Client: The target is a zinc ABC transporter ATP-binding protein from Sporomusaceae, possibly one domain of it: MNVFELNDISFSYLQGNVVFEKVTMTIPKGRFLAMVGPNGAGKSTLLKLCVGLLKPNSGVVKVFDTPISQYKDWSKVVYIAQQTLRDRNFPVTVEEVVAMGRVAAVGIGGKLKNADHEMIEEAISTVGLQNLRRRMIGELSGGQQQRVAIAKALAAKPEALLLDEATSGVDTETREAIYDLLRNINRMSGTSIIMVSHDVERIVRYADDIASIDGGLSYYGTASAFQCQCDLRKGNITGQVEWGKRSHA

The starting nanobody, numbered sequentially like the target, is: QVQLQESGGGLVQAGGSLRLSCAASGSILSIIYTDWDRQAPGKQRELVATIFSNGRTYYADSVKGRFTISRDNAKNTVYLQMNSLKPEDTAVYYCNALVQIGPGIEDEYWGQGTQVTVSS

Predicted starting complex, target first:
């Protein structure tokens, strides 16, 4: 079973600059996939196509083996857009932000039930913020704010979690802690994880698979095979290495 | 696609009132919160007021007692009633919202801004 499938996807923005041309790829359920590549190469575009925030010019996206135009069970998929760091005056606590992950289940103006509160508590604990639950989110470090965003997503009980630039603006040690947290979530619950990262060197040690986005889809395969290509890029062998497939079928 | 459109800005004398509107359109499942921010020339953008999906509100100290944020869920519209306006309230006012387009699919949206000018 696949969480996402892209079949002959072509996409360009308004000016006709092609981002993707007839890209075919499948993302198996239950894997930790890292999407890597230079800024502006289309990583966020690919995620947005997967969740329907952008429509392809041609081709079909499937979500849990269902064409996206017919897919209705969006409670299984949580997309975390790039987070803006909140200043200390933003008027919500950690637990209030995580509770926002339950809004769809209760509807606007609805009340949280005991089961919702248990899900919120569990999500906060999973990301290691139980001692900060009443802290204002603007008082947190960037890494802690990102953990709050992850907890909010976990409170929705997703089967797939997509993170767009989730580690932007934090130091290397904080990024690795986030990668380790995501790996543990994937391993313990089987939740599919797809994460955009510009930190190729570190995320390859945590992900199962790598998709490299550079002039379209330039690599798609296991992280271990990609690390061999990364070693070649460090000057051992100068040459183009190809693992994954680009579809023109 | 989700769009936010501010309206209601303009020129008003000190002590006067204006009512800003932020209308959200597009495929919207729910709105988690809506902010009003403002930016005066040469200054950083500041949060003015927030309304959350549960109805809780927040106001910056500089506007408490003078400004009221409210919401019409049927119209997906948030209002900012600004009373007892002062020249220092002169700014471009932006609405910003965290919008769900599906149960787990959300993103942050900004309006284009509306000018408020308070003359003495």
């Amino acid at each position: 079973m696949n969480v996402f499938e892209l079949n002959d996807i072509s996409f360009s923005y308004l000016q006709g600059n092609v981002v993707f041309e007839k890209v075919t790829m499948t993302i198996p359920k239950g894997r930790f996939l890292a999407m890597v590549g230079p800024n502006g190469a289309g990583k966020s575009t690919l995620l947005k196509l997967c969740v329907g925030l952008l429509k392809p010019n041609s081709g079909v996206v499937k979500v849990f083996d269902t064409p996206i135009s017919q897919y209705k069970d969006w409670s299984k998929v949580v997309y975390i857009a790039q987070q803006t760091l909140r200043d200390r005056n933003f008027p919500v606590t950690v637990e209030e932000v995580v509770a926002m992950g339950r809004v769809a289940a209760v509807g606007i103006g609805g009340k949280l039930k005991n089961a919702d509160h248990e899900m919120i508590e569990e999500a906060i604990s999973t990301v290691g913020l139980q001692n900060l639950r009443r802290r204002m989110i603007g008082e947190l470090s960037g890494g802690q704010q990102q953990r709050v965003a992850i907890a909010k997503a976990l409170a929705a009980k997703p089967e797939a979690l997509l993170l767009d630039e989730a580690t932007s603006g934090v130091d290397t040690e904080t990024r690795e802690a986030i990668y380790d947290l995501l790996r543990n979530i994937n391993r313990m619950s089987g939740t599919s994880i797809i994460m955009v990262s510009h930190d190729v060197e570190r995320i390859v040690r945590y992900a199962d698979d790598i998709a490299s986005i550079d002039g379209g889809l330039s690599y798609y395969g296991t992280a271990s095979a990609f690390q061999c290509q990364c070693d070649l890029r460090k000057g051992n062998i100068t040459g183009q290495v190809e693992w994954g497939k680009r579809s023109h079928a | 696609q989700v769009q936010l459109q501010e309206s209601g800005g303009g020129l008003v004398q000190a002590g006067g009132s204006l009512r800003l509107s932020c209308a959200a359109s597009g495929s919207i499942l729910s709105i988690i919160y809506t902010d009003w921010d403002r930016q005066a020339p040469g200054k950083q953008r500041e949060l003015v007021a927030t309304i959350f999906s549960n109805g809780r509100t927040y106001y910056a100290d500089s506007v408490k007692g003078r400004f009221t944020i409210s919401r019409d869920n049927a119209k997906n519209t948030v209002y900012l009633q600004m009373n007892s306006l002062k020249p220092e309230d002169t700014a471009v006012y932006y609405c910003n919202a965290l919008v769900q387009i599906g149960p787990g699919i959300e993103d942050e949206y900004w309006g284009q801004g509306t000018q408020v000018t308070v003359s003495s």

Consultant: All structures and binding effects here are computed predictions, not experimental measurements.

Client: The first variant combines S30Y, F52Y and P103L. The binder's Ser30 grazes target Val103, its Phe52 rests on target Pro91, Val92 and Met100, and its Pro103 on target Trp74, Ser75 and Ala104. Might this variant be expected to bind more poorly?

Consultant: Yes, much poorer binding is expected, and no reliable pose emerges. All three side chains grow, so crowding is plausible, but no single mutation can be blamed.

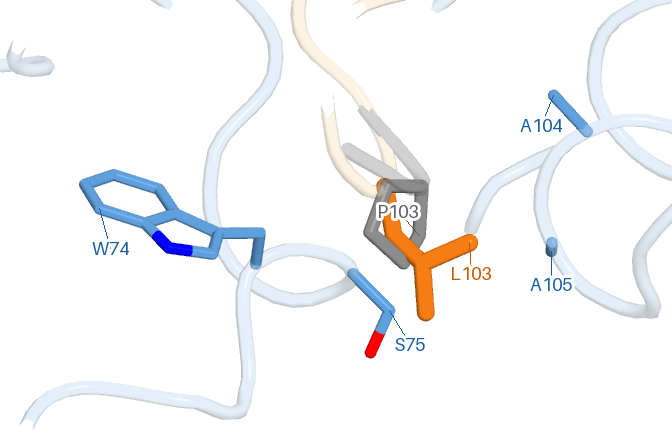
P103L beside target Trp74, Ser75, Ala104 and Ala105, with the old side chain gray, the new one orange and target residues blue. Throughout, dashed lines are the polar contacts of just the one model drawn; the text follows the consensus of the predictions, so the two can differ.

Client: In CDR3, the binder's Glu106 forms a salt bridge with target Lys152. Is E106I likely to be harmful to binding?

Consultant: Yes, likely very harmful. The binder has no dependable placement. Isoleucine cannot pair with lysine's charge, which suggests the bridge is an anchor.

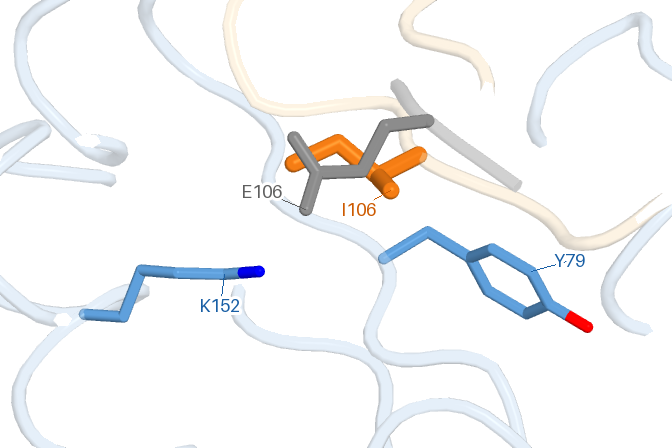
E106I with target Tyr79 and Lys152.

Client: The binder's Gly104 makes a backbone-to-backbone hydrogen bond with Tyr79, on a target strand. Rate G104E as positive, negative or null for affinity.

Consultant: Strongly negative, most likely, with no trustworthy pose. Glutamate could still make a backbone bond, but its side chain may not fit so close to the strand.

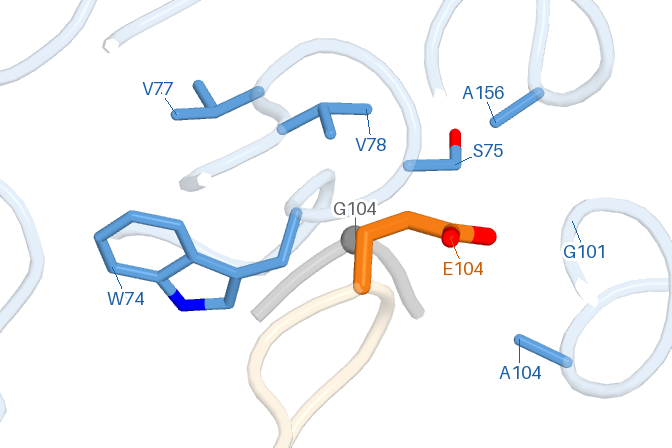
G104E near target Trp74, Ser75, Val77 and Val78.

Client: Should G104R, replacing that same Tyr79-bonded glycine, bind worse than the running best?

Consultant: Yes, far worse by prediction, again without a credible pose. Since both charges fare badly, the position probably needs glycine's small size or backbone flexibility. The starting design remains the running best.

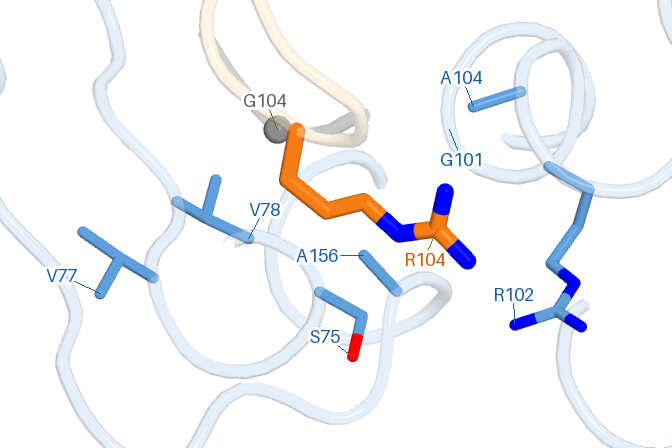
G104R near target Ser75, Val77, Val78 and Arg102.

Client: Next come F52R, Y58H and Y109K. The binder's Phe52 covers target Pro91, Val92 and Met100, its Tyr58 leans on target Pro91, and its Tyr109 brushes target Leu53. Might poorer binding be expected?

Consultant: Yes, it should bind worse. The new Arg52 and His58 only skim that patch, Lys109 has no lasting contact, and binder Tyr33 leaves target Phe90. Despite gains elsewhere, these polar replacements seem to cover the nonpolar surface less well.

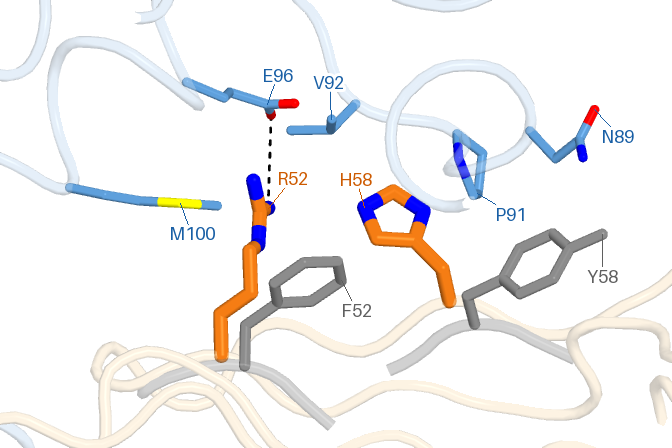
F52R and Y58H with target Pro91, Val92, Glu96 and Met100.

Client: The binder's Gly102, in CDR3, has no stable contact. Is G102K likely to be harmful?

Consultant: No, likely beneficial, and it becomes the running best. Lys102 lies against target Trp74, while binder Asp37 gains a salt bridge and Asn96 a hydrogen bond with target Arg86. Lysine's long carbon chain probably suits the flat tryptophan ring.

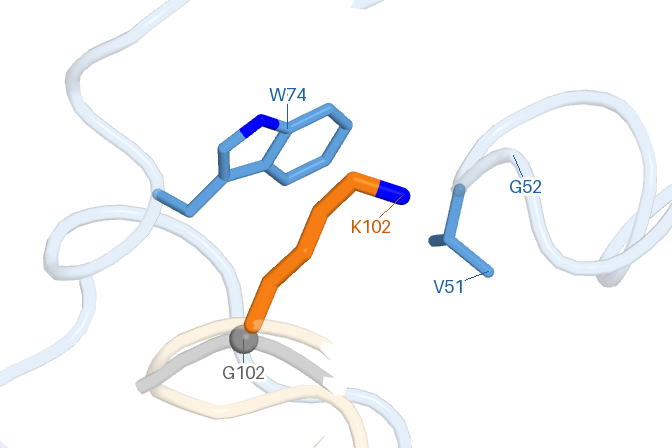
G102K with target Val51, Gly52 and Trp74.

Client: The binder's Leu29 grazes target Ile108, its Arg56 forms a salt bridge with target Glu96, and its Glu108 lightly touches target Arg86. Rate L29G, R56Q and E108K together for affinity.

Consultant: Strongly negative, most likely. Gly29 and Gln56 make no steady contact, and Lys108 just reaches target Gln83. The pose shifts, and binder Ile32 loses target Met100 and Val103. Breaking a charge pair and placing lysine near arginine could both contribute.

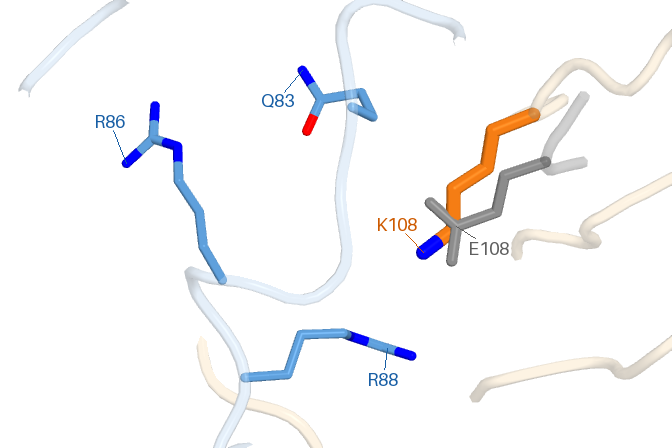
E108K with target Gln83, Arg86 and Arg88.

Client: The binder's Gln100 only skims Val103 and Ala104 on a target helix. In deciding what to keep, should we expect Q100L to bind worse than the running best?

Consultant: No, it should bind better, so it is carried forward. Leu100 settles on target Ala104 and binder Ile105 gains target Val77, although the two recent bonds to target Arg86 disappear. Leucine plausibly matches this nonpolar spot better than a polar amide.

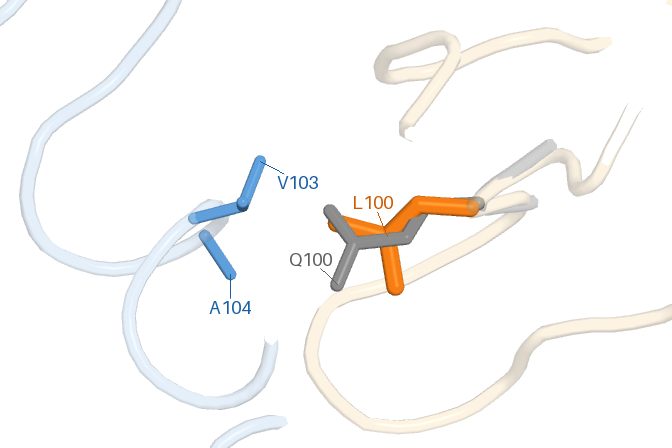
Q100L with target Val103 and Ala104.

Client: In CDR2, the binder's Phe52 now sits against target Phe90, Val92 and Met100. Might F52G be expected to bind more poorly?

Consultant: Yes, a large loss is expected. Glycine holds none of those contacts, and binder Tyr33, Leu47 and Leu100 also lose packing. The ring appears to fill a hydrophobic patch and support the surrounding interface.

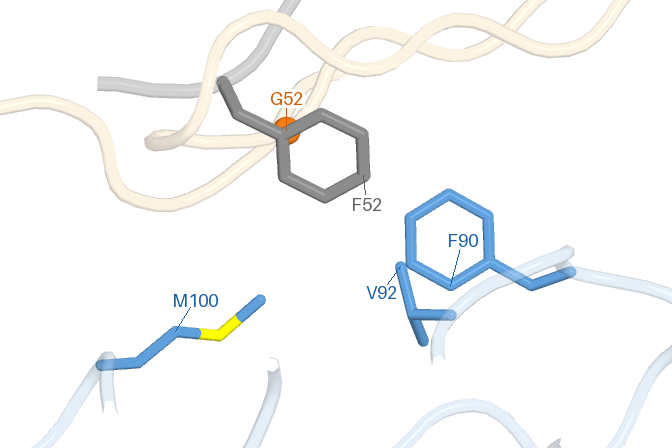
F52G with target Phe90, Val92 and Met100.

Client: Consider N54S, L100Q and K102G. The binder's Asn54 has no steady partner, and its Leu100 meets target Ala104. Its Lys102 lies on target Trp74 and now hydrogen-bonds to the backbone of target Val51. Is this likely to be harmful?

Consultant: Yes, likely very harmful. Ser54 and Gly102 hold no contact, and Gln100 only grazes the helix. Undoing both earlier gains probably explains the drop, though N54S is not tested alone.

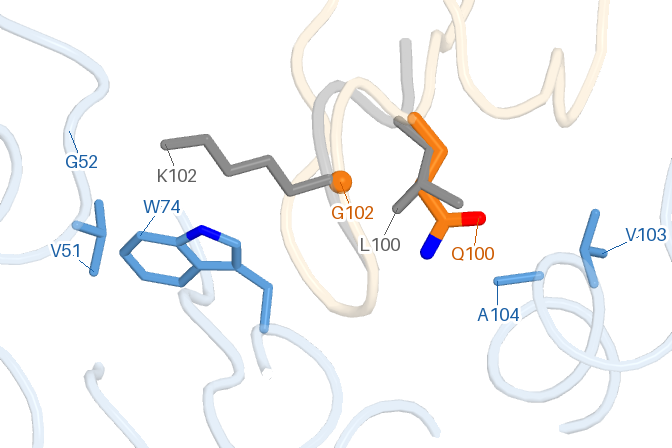
L100Q and K102G with target Val51, Gly52, Trp74, Val103 and Ala104.

Client: The binder's Thr57 has no stable contact, its Leu100 rests on target Ala104, and its Asp107 brushes target Lys48, Leu53 and Ala81. Rate T57L, L100A and D107R together.

Consultant: Null, most likely, so the running best stays. Leu57 finds no partner, Ala100 scarcely reaches target Ala104, and Arg107 packs against target Leu53. That gain may offset lost packing, or position 100 may simply tolerate a smaller nonpolar residue.

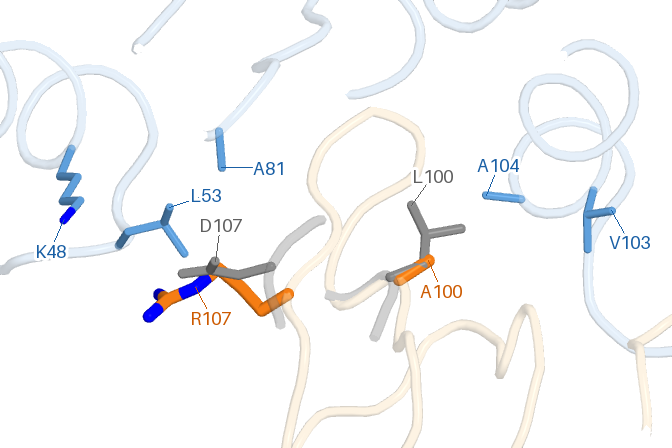
D107R and L100A with target Lys48, Leu53, Ala81, Val103 and Ala104.

Client: The binder's Leu29 now has no steady contact. Its Asp35 forms a salt bridge with target Arg88 and touches target Phe90, and its Asn96 hydrogen-bonds to that arginine. Should a variant with L29G, D35S and N96K bind worse than the running best?

Consultant: Yes, it is predicted to be far worse. Ser35 and Lys96 lose those contacts, while Gly29 grazes target Ile108. Removing an acid and adding a base near arginine looks unfavorable, though Gly29 might also loosen CDR1.

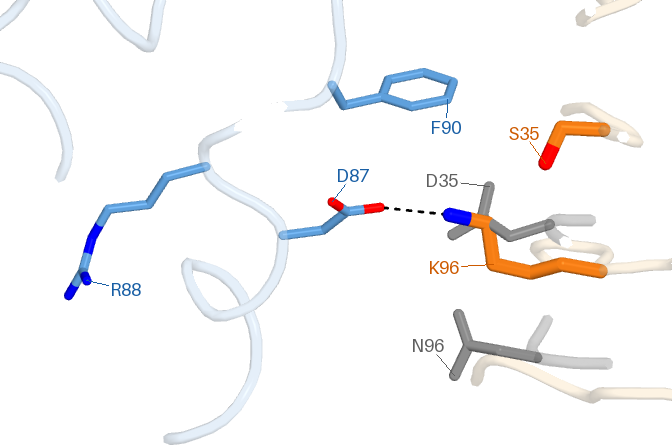
D35S and N96K with target Asp87, Arg88 and Phe90.

Client: Now take S30I, V99I and D107E. The binder's Ser30 skims target Val103 and Ile108, its Val99 has no lasting contact, and its Asp107 brushes target Lys48, Leu53 and Ala81. Might poorer binding be expected?

Consultant: No; it should bind better, and it becomes the running best. Ile30 nestles against target Val103, Gly107 and Ile108, Glu107 reaches target Leu53, and Ile99 stays unengaged. Added nonpolar contact may outweigh some packing lost elsewhere, but the credit cannot be divided.

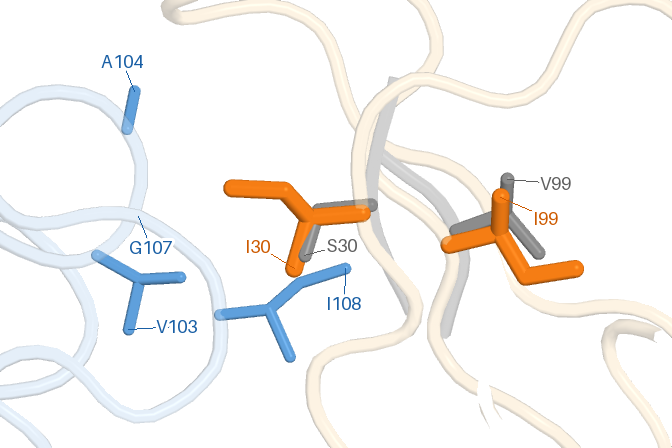
S30I and V99I with target Val103, Ala104, Gly107 and Ile108.

Client: The binder's Tyr33 lies on target Phe90 and Met100, its Leu100 on target Ala104, and its Pro103 on target Trp74 and Ser75. Are Y33A, L100F and P103H together likely to be harmful?

Consultant: Yes, likely very harmful. Ala33 loses its contacts, Phe100 keeps target Ala104, and His103 leaves target Trp74 to sit on Ser75, Ala104 and Ala105. Losing the tyrosine ring or proline's rigidity could be responsible.

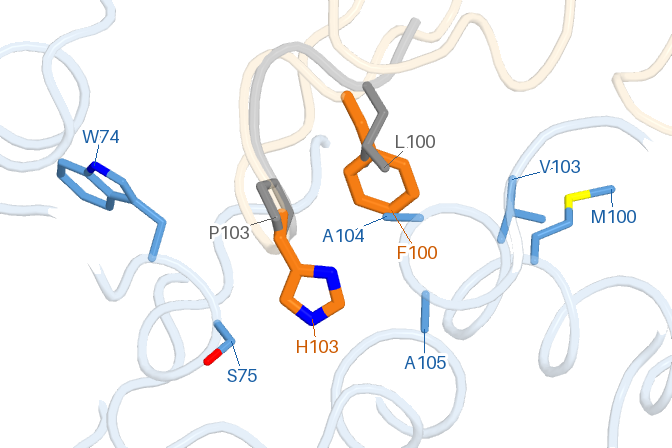
P103H and L100F with target Trp74, Ser75, Met100, Val103, Ala104 and Ala105.

Client: Which design is best overall?

Consultant: The one carrying S30I, V99I, Q100L, G102K and D107E, predicted to bind far better than the start, with a confidently modelled interface: QVQLQESGGGLVQAGGSLRLSCAASGSILIIIYTDWDRQAPGKQRELVATIFSNGRTYYADSVKGRFTISRDNAKNTVYLQMNSLKPEDTAVYYCNALILIKPGIEEEYWGQGTQVTVSS

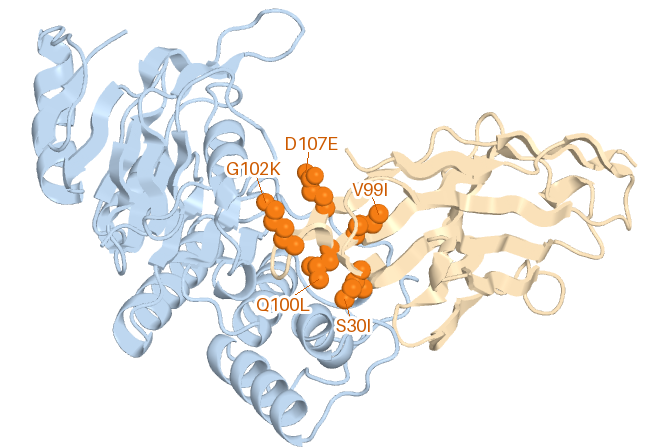
The final complex, with the target pale blue, the binder pale orange and side chains that differ from the start as orange spheres.

Client: What does this target want from a binder?

Consultant: The predictions favor hydrophobic coverage, held in place by a few polar bonds. Single mutations support the binder's Phe52 on target Val92 and Met100, Gly104 against the target's Tyr79 strand, and Glu106 paired with target Lys152. They also favor a long side chain like Lys102 on target Trp74, and a nonpolar one like Leu100 on target Ala104.

Combined mutations suggest, less firmly, Ile30 near target Ile108, aromatic rings at binder positions 33 and 58, Pro103 against target Trp74, and Arg56 opposite target Glu96. The predictions argue against large charged side chains at binder position 104, stripping rings from the nonpolar patch, breaking the anchoring salt bridges, and placing positive charge near the target's Arg86 and Arg88.